User: How does a binder grip a helical surface where greasy methionines, leucines and isoleucines lie beside clusters of acidic side chains? The target is charged multivesicular body protein 3 from Tritrichomonas foetus, and the binder is a three-helix minibinder.

Target sequence: MMNQVVRLPEVQATMCKLQQEMQKSGIAQEMMDDAMDAIDDTEPEDQELATKLIYNQIVGEINKAGTKQIEPIPIDPTEIQENPELVKLAAS

Starting binder: SKLKEERKSLSMQIEIFEILAEFIEENFEELEGIAEAIKELAEDLKEFEEEIEDEETPETEKEYKRVGQKSIVLQKPIKKLIVARAAA

Here is the predicted structure of the unmutated complex.
């Protein structure tokens, strides 16, 4: 218990607040259930790739809206094909 | 493949949250509560990341990974919400 992370409770509280705001805004329970199937066993390497995939998907939506143009991050497709969870994420 | 990408994912997830909050605030007034919550989370994540950078222990690395996983979980429904609202 000597190496306690002091700011973790604040992060957990604001994550809970964000979840509550999303539910108030009518996010379908199916979307929340999918999000709550957290990838707890995601390796750090896979977590980095998952983050890049989500970044590119969000940037893609912003670029379609035409308000900004943000350059996507290049991803090696062979690294994705090795992990079924990343393939699923890329397809969503 | 990169075996030792240490902490870059959380910094990038903070950027994702900031981009989302700005986009939602500018384009979807009815989602103001979500944008404010994202901004608060991004600030708390920045402070959390700075704390972890000062202490490199097995416990701090585990919590860093866990926070990163939870951030990815939260970003997925927000992305889907934006896609749904942009299609309307």
């Amino acid at each position: 218990m000597m190496n306690q992370v002091v700011r973790l409770p604040e992060v957990q509280a604001t994550m809970c607040k964000l979840q509550q705001e999303m539910q108030k805004s009518g996010i379908a329970q199916e979307m929340m259930d999918d999000a709550m199937d957290a990838i707890d066993d995601t390796e750090p390497e896979d977590q980095e790739l998952a983050t890049k995939l989500i970044y590119n998907q969000i940037v893609g939506e912003i670029n379609k809206a035409g308000t900004k143009q943000i350059e996507p991050i290049p991803i090696d497709p062979t690294e994705i094909q090795e992990n079924p969870e990343l393939v699923k994420l890329a397809a969503s | 493949s990169k075996l030792k990408e240490e902490r870059k994912s959380l910094s990038m997830q903070i950027e994702i949250f900031e981009i989302l909050a700005e986009f939602i605030e500018e384009n979807f007034e009815e989602l103001e509560g979500i944008a404010e919550a994202i901004k608060e989370l991004a600030e708390d994540l920045k402070e959390f990341e700075e704390e972890i950078e000062d202490e490199e222990t097995p416990e701090t690395e585990k919590e860093y990974k866990r926070v990163g996983q939870k951030s990815i979980v939260l970003q997925k429904p927000i992305k889907k919400l934006i896609v749904a609202r942009a299609a309307a």

Advisor: It has to bury the nonpolar groups while leaving charged ones near water or a partner. Every structure and binding outcome here is a computed judgment from a model of the interface, not a measurement. Each round changes the binder and compares it with the parent sequence, the best design so far.

User: Are Gln69→Arg and Leu74→Phe bad news for binding?

Advisor: Yes, predicted binding suffers, so the parent sequence stays. On helix 3, Arg69 keeps glutamine's hydrogen bonds to the target backbone and adds a salt bridge to target Asp40, while Phe74 extends leucine's reach to target Met22 and Met32. Binder Lys65 loses a hydrogen bond, but the contacts don't clearly explain the decline.

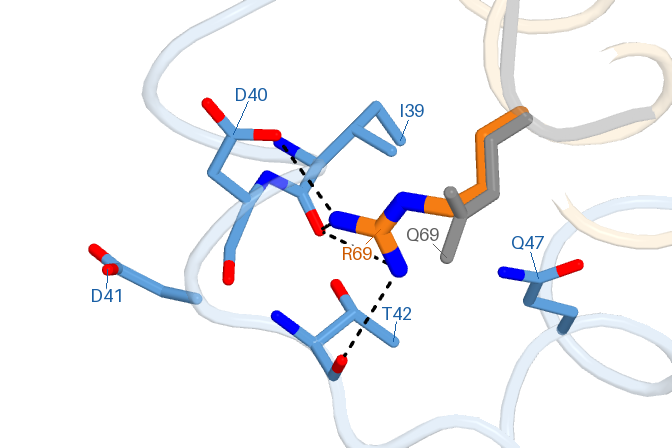
Gln69→Arg near target Ile39, Asp40 and Thr42, with the old side chain gray, the new one orange and target residues blue. The close-ups each come from a single predicted structure, whose polar contacts are dashed; only those that persist from model to model count as bonds in the text.

User: With Leu3→Tyr, Leu41→His and Lys80→Arg, would binding get stronger?

Advisor: No, it is predicted to weaken sharply, and the model finds no reliable arrangement for the complex. In the parent sequence, Leu3 has no lasting target contact, Lys80 touches target Met31, and helix 2's Leu41 lies against target Thr14 and Met15. Polar histidine may suit that greasy spot poorly, though it isn't tested alone.

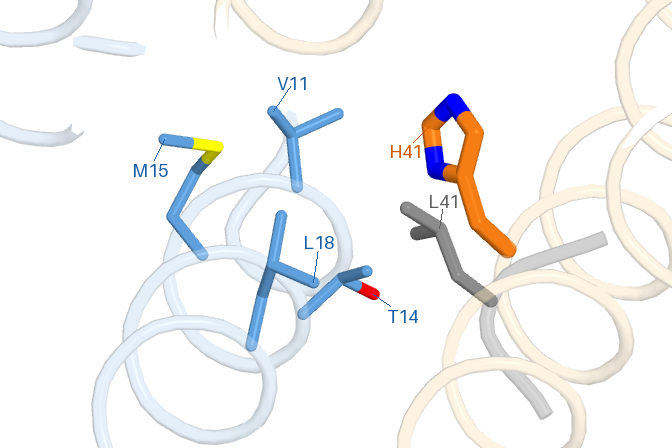
Leu41→His near target Thr14, Met15 and Leu18.

User: Is the variant with Ser71→Thr and Ile72→Asn an upgrade or a downgrade?

Advisor: A large predicted downgrade. On helix 3, Thr71 meets target Met15 more fully than serine does, but Asn72 abandons isoleucine's contacts with target Gln47 and Ile54 for Ile39. Replacing a hydrocarbon with an amide that is costly to bury is a plausible cause.

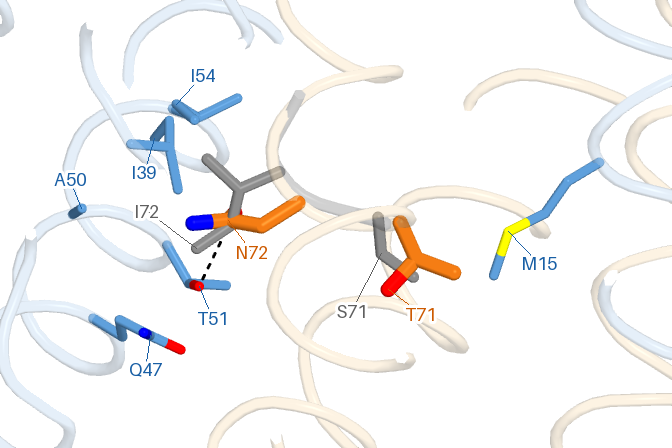
Ser71→Thr and Ile72→Asn near target Met15, Ile39, Gln47 and Ile54.

User: Tell me whether Ser9→Val and Pro77→Met affect binding.

Advisor: They seem to: predicted binding improves, and both enter the parent sequence. On helix 1, Val9 rests against target Gln47 and Glu48, which serine only grazes. Met77 keeps proline's contacts with target Met22, Met32 and Ala35 and adds Met36. Removing proline may also steady helix 3, but the credit can't be divided.

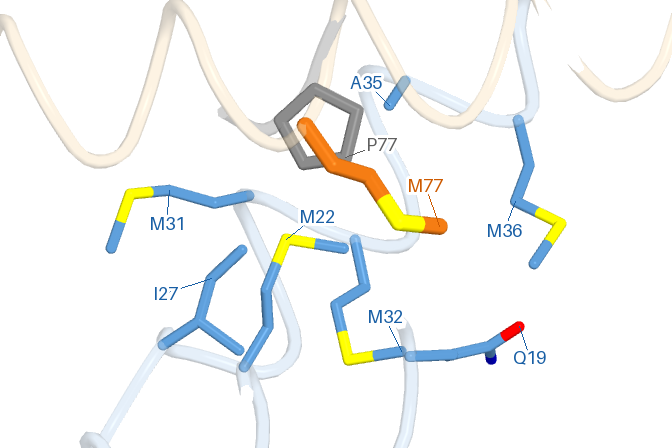
Pro77→Met among target Met22, Met32, Ala35 and Met36.

User: Predict the consequence of Glu5→Asp, Glu55→Ser and Met77→Phe for target engagement.

Advisor: Probably no change, so none is kept. The shorter Asp5 lets go of target Pro44, and loop position 55 has no lasting contact either way. Phe77 trades target Met36 for Ile27 and Met31, suggesting that this patch accepts more than one large nonpolar shape.

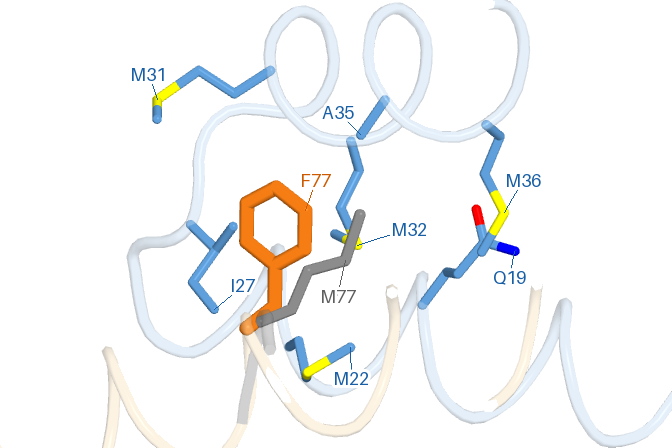
Met77→Phe near target Ile27, Met31 and Met36.

User: Are Glu22→Asp and Tyr64→Phe likely to hurt the interaction?

Advisor: No, it is expected to stay about the same, and the parent sequence stands. Asp22 on helix 1 loses glutamate's salt bridge to target Lys68, and Phe64 on helix 3 loses tyrosine's contact with target Val5. Neither contact appears essential.

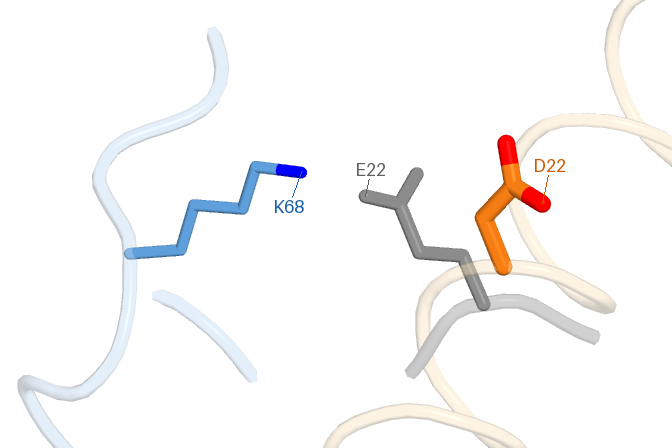
Glu22→Asp near target Lys68.

User: Is Glu6→Tyr bad news for binding?

Advisor: No, good news: predicted binding rises, and Tyr6 joins the parent sequence. Glutamate, on helix 1, only skims target Pro44 and Gln47. Tyrosine lies against both, plus target Glu43, and hydrogen-bonds to the backbone of target Thr42. This lone change earns the credit, perhaps through added contact, perhaps by removing negative charge beside an acidic loop.

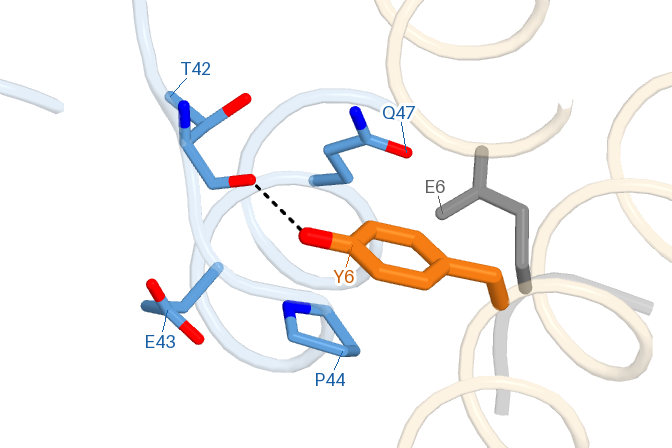
Glu6→Tyr beside target Thr42, Glu43, Pro44 and Gln47.

User: If this parent sequence carried Gln69→Arg and Leu74→Phe, would binding get stronger?

Advisor: No, modelled binding stays about the same, so neither is kept. Arg69 bridges to target Asp40, which glutamine now just brushes, and Phe74 adds target Gln19 and Met32. Binder Met77 loses contacts, possibly offsetting those gains. The pair's earlier penalty seems to depend on the surrounding sequence.

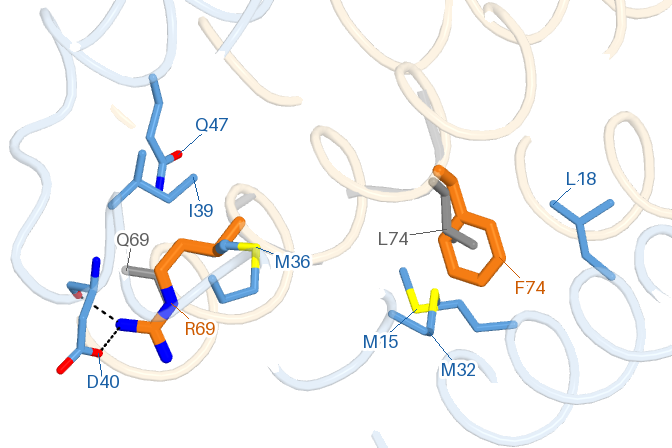
Gln69→Arg and Leu74→Phe near target Met15, Leu18, Met32 and Asp40.

User: Do Glu5→Gln, Phe23→Tyr and Gln69→Arg make an upgrade or a downgrade?

Advisor: Neither; the prediction is a sideways move. Gln5 still touches target Pro44, and Tyr23 still touches target Ile62. Arg69 again pairs with target Asp40, but binder Lys65 loses its bridge to target Asp41, so one charge pair may simply replace another.

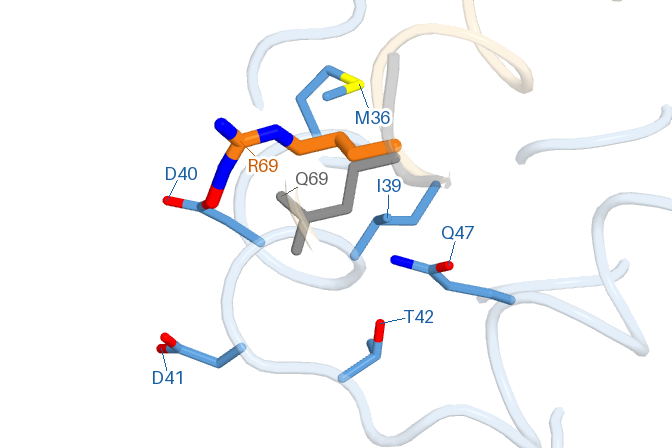
Gln69→Arg near target Met36, Asp40 and Asp41.

User: Tell me whether Glu5→Asp, Tyr6→Asn and Leu74→Ile affect binding.

Advisor: They don't appear to in the model. Asp5 sits near the like charge of target Glu45, and Ile74 adds target Gln19 to leucine's contacts. Asn6 retains only target Pro44, losing tyrosine's hydrogen bond. Unless the other changes compensate, Tyr6's advantage may owe much to removing glutamate. The parent sequence keeps tyrosine.

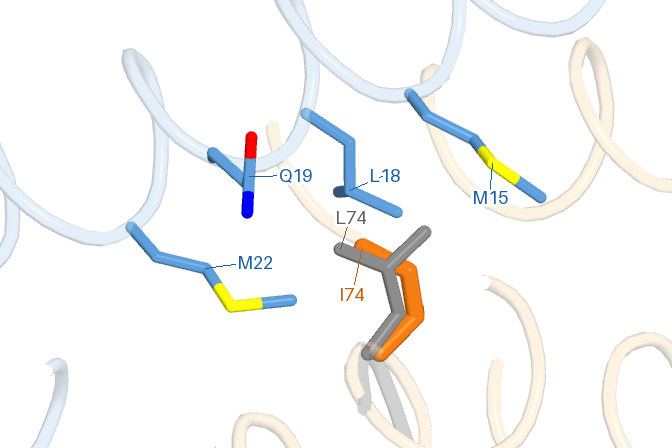
Leu74→Ile near target Met15, Leu18 and Gln19.

User: Predict what Lys76→Phe and Lys79→Phe do to target engagement.

Advisor: Probably weaker engagement, with the binder docked differently. On helix 3, Lys76 and Lys79 touch target Ile54 and hydrogen-bond to the target's tail, and Lys79 also bonds to target Gln57. Both phenylalanines instead end up around target Met15. Rings can't supply those bonds and may favor a competing greasy patch.

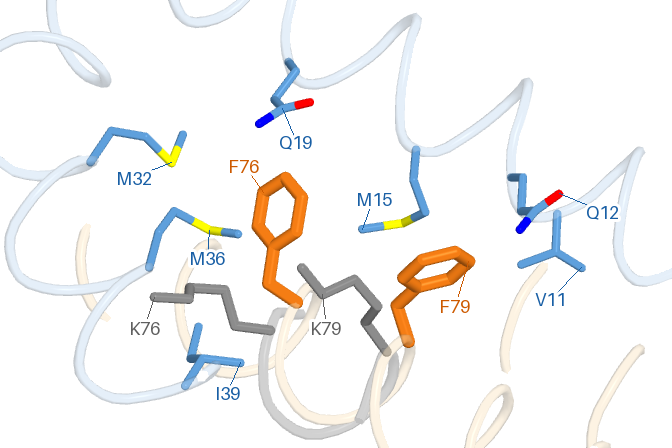
Lys76→Phe and Lys79→Phe near target Val11, Met15 and Met36, with the old binder laid onto the new pose.

User: Is Phe23→Tyr alone likely to hurt the interaction?

Advisor: No, the interaction probably stays the same, and phenylalanine remains. Either ring on helix 1 rests against target Ile62, and the added hydroxyl finds no target partner.

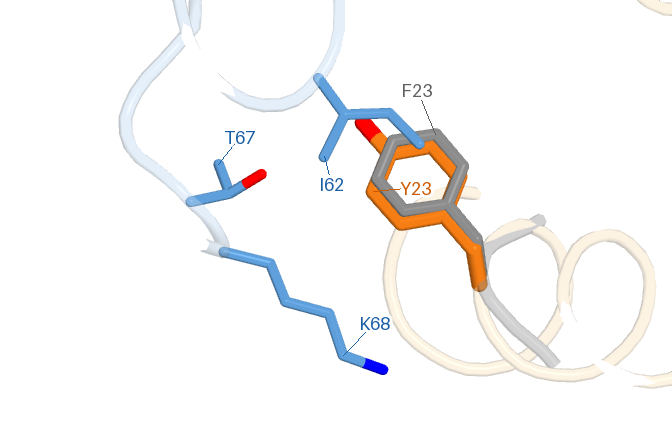
Phe23→Tyr near target Ile62, Thr67 and Lys68.

User: Are Ile19→Leu, Asp44→Pro and Glu55→Asn bad news for binding?

Advisor: No, the predicted news is neutral. Leu19 preserves helix 1's contact with target Tyr55, and position 55 stays marginal. On helix 2, Pro44 gives up aspartate's hydrogen bond to target Thr14 but escapes the like charge of target Glu10 and touches target Val11. These effects may cancel.

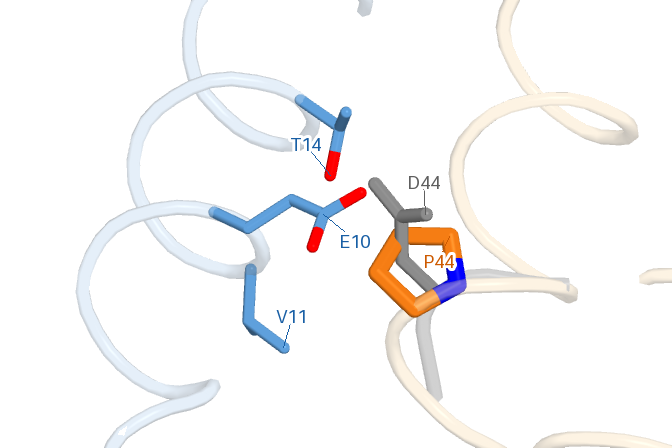
Asp44→Pro near target Glu10, Val11 and Thr14.

User: With Val67→Ile, Leu74→Phe and Lys76→Met, would binding get stronger?

Advisor: Yes, it is predicted to strengthen, and all three helix 3 changes enter the parent sequence. Ile67 settles against target Val6 and Met15, where valine makes only glancing contact. Phe74 adds target Met2 and Met22. Met76 keeps lysine's contacts with target Ala35 and Ile54 while shedding its charge and hydrogen bonds. Fuller nonpolar burial may explain the gain, but Phe74 brings no improvement in earlier combinations, so the credit belongs to the set.

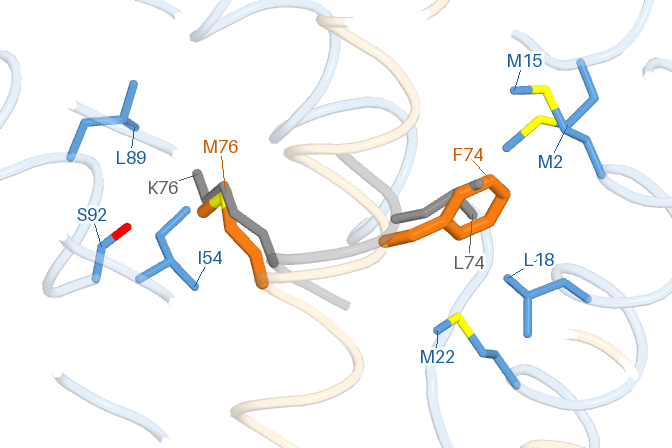
Leu74→Phe and Lys76→Met near target Met2, Met15, Met22 and Ile54.

User: Is the variant with Tyr6→Phe, Gln13→Ala and Gln69→Lys an upgrade or a downgrade?

Advisor: A predicted downgrade. Phe6 loses the hydrogen bond to target Thr42, Ala13 on helix 1 loses glutamine's bond to target Thr51, and Lys69 moves its bond from the backbone of target Ile39 to Met36. Since the Asn6 variant tolerates losing the Thr42 bond, Gln13 is a reasonable suspect, though unproven.

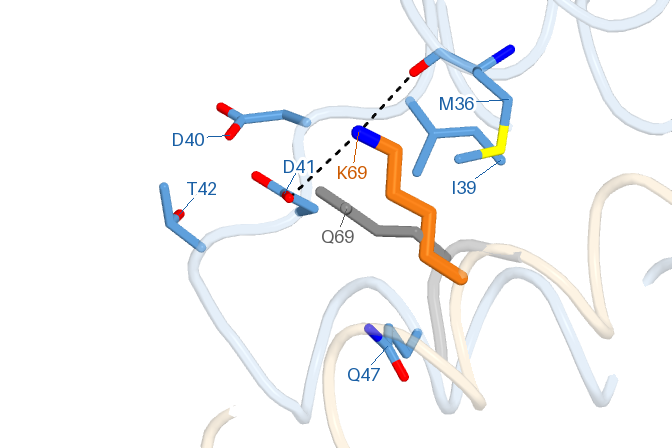
Gln69→Lys near target Met36, Ile39 and Asp41.

User: Tell me whether Ile52→Lys, Glu55→Ala and Lys70→Arg affect binding.

Advisor: They don't appear to in the prediction. Lys52 and Ala55 lose a faint contact and a salt bridge, respectively, with target Arg7, which pairs with binder Glu47 instead. On helix 3, Arg70 keeps target Met15 and Met36 but swaps lysine's hydrogen bond to target Met1 for one to Gln19. These polar partners seem interchangeable.

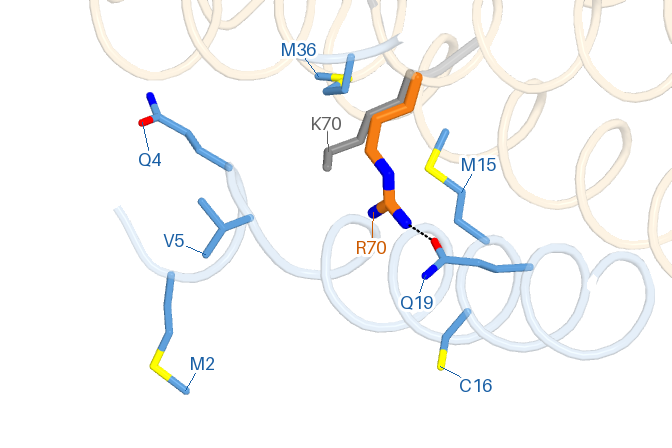
Lys70→Arg near target Met15, Gln19 and Met36.

User: Predict how Val9→Ser, Glu40→Lys and Leu81→Ser alter target engagement.

Advisor: Probably much weaker engagement. Ser9 loosens valine's contact with target Gln47 and Glu48, and Ser81 on helix 3 keeps target Ile27 but loses Ser25. On helix 2, Lys40 replaces a salt bridge to target Lys17 with a like charge. Reduced packing and charge reversal could both contribute.

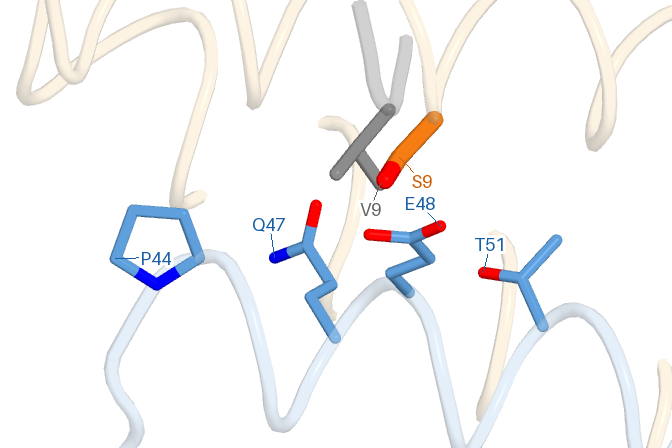
Val9→Ser near target Pro44, Gln47, Glu48 and Thr51.

User: Are Ile34→Val and Glu63→Asn likely to hurt the interaction?

Advisor: No, it is expected to hold about level, so the parent sequence stays. The smaller Val34 on helix 2 keeps target Glu21 but loses Met22. Asn63 on helix 3 gives up glutamate's bonds to target Arg7, and binder Glu47 again steps in, which may cushion the loss.

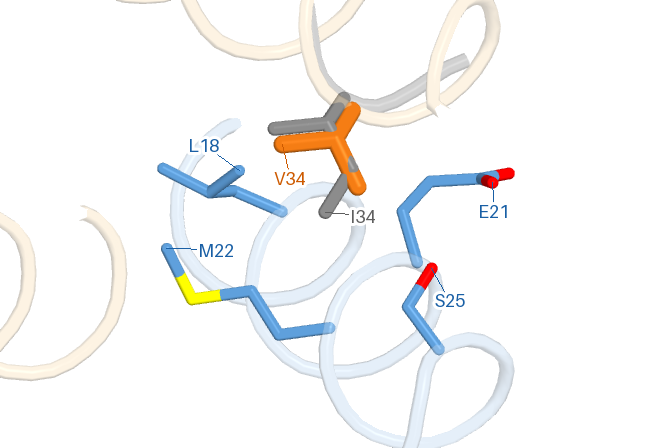
Ile34→Val near target Leu18, Glu21 and Met22.

User: Which design comes out best overall?

Advisor: The one carrying Glu6→Tyr, Ser9→Val, Val67→Ile, Leu74→Phe, Lys76→Met and Pro77→Met. It is predicted to bind far better than the start, with a confidently modelled interface.

Final binder: SKLKEYRKVLSMQIEIFEILAEFIEENFEELEGIAEAIKELAEDLKEFEEEIEDEETPETEKEYKRIGQKSIVFQMMIKKLIVARAAA

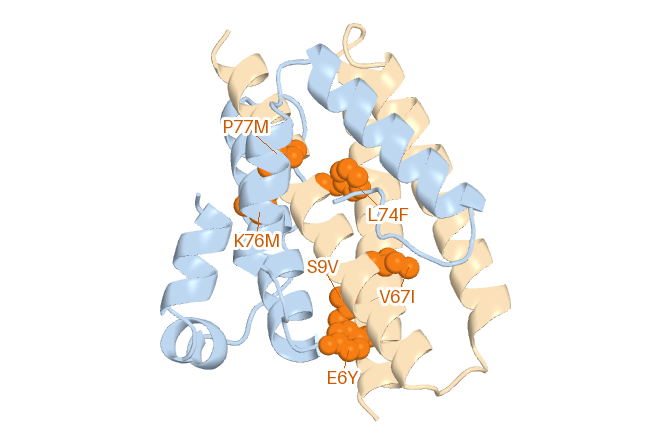
The whole final complex, with the target pale blue, the binder pale orange and side chains that differ from the start as orange spheres.

User: What does this target want from a binder?

Advisor: The predictions favor nonpolar side chains along helix 3: binder Ile67 and Phe74 against target Met15, Ile72 against target Ile39, Met76 against target Ile54, methionine or phenylalanine at 77 near target Met22 and Met32, and Leu81 by target Ile27. Helix 2 contributes Leu41 against target Thr14 and Met15. On helix 1, they favor Val9 and an uncharged residue at 6, with tyrosine the best supported.

Polar contacts that seem worth keeping are binder Gln13 with target Thr51, binder Glu40 with target Lys17, and binder Lys79 with target Gln57. Salt bridges to target Arg7 and Lys68 look negotiable, and adding one to target Asp40 brings no predicted gain.

The predictions argue against polar replacements at binder positions 9, 41, 72 and 81, positive charge at 40, and paired aromatic rings at 76 and 79. Those warnings come from combined changes, so each individual culprit remains an inference.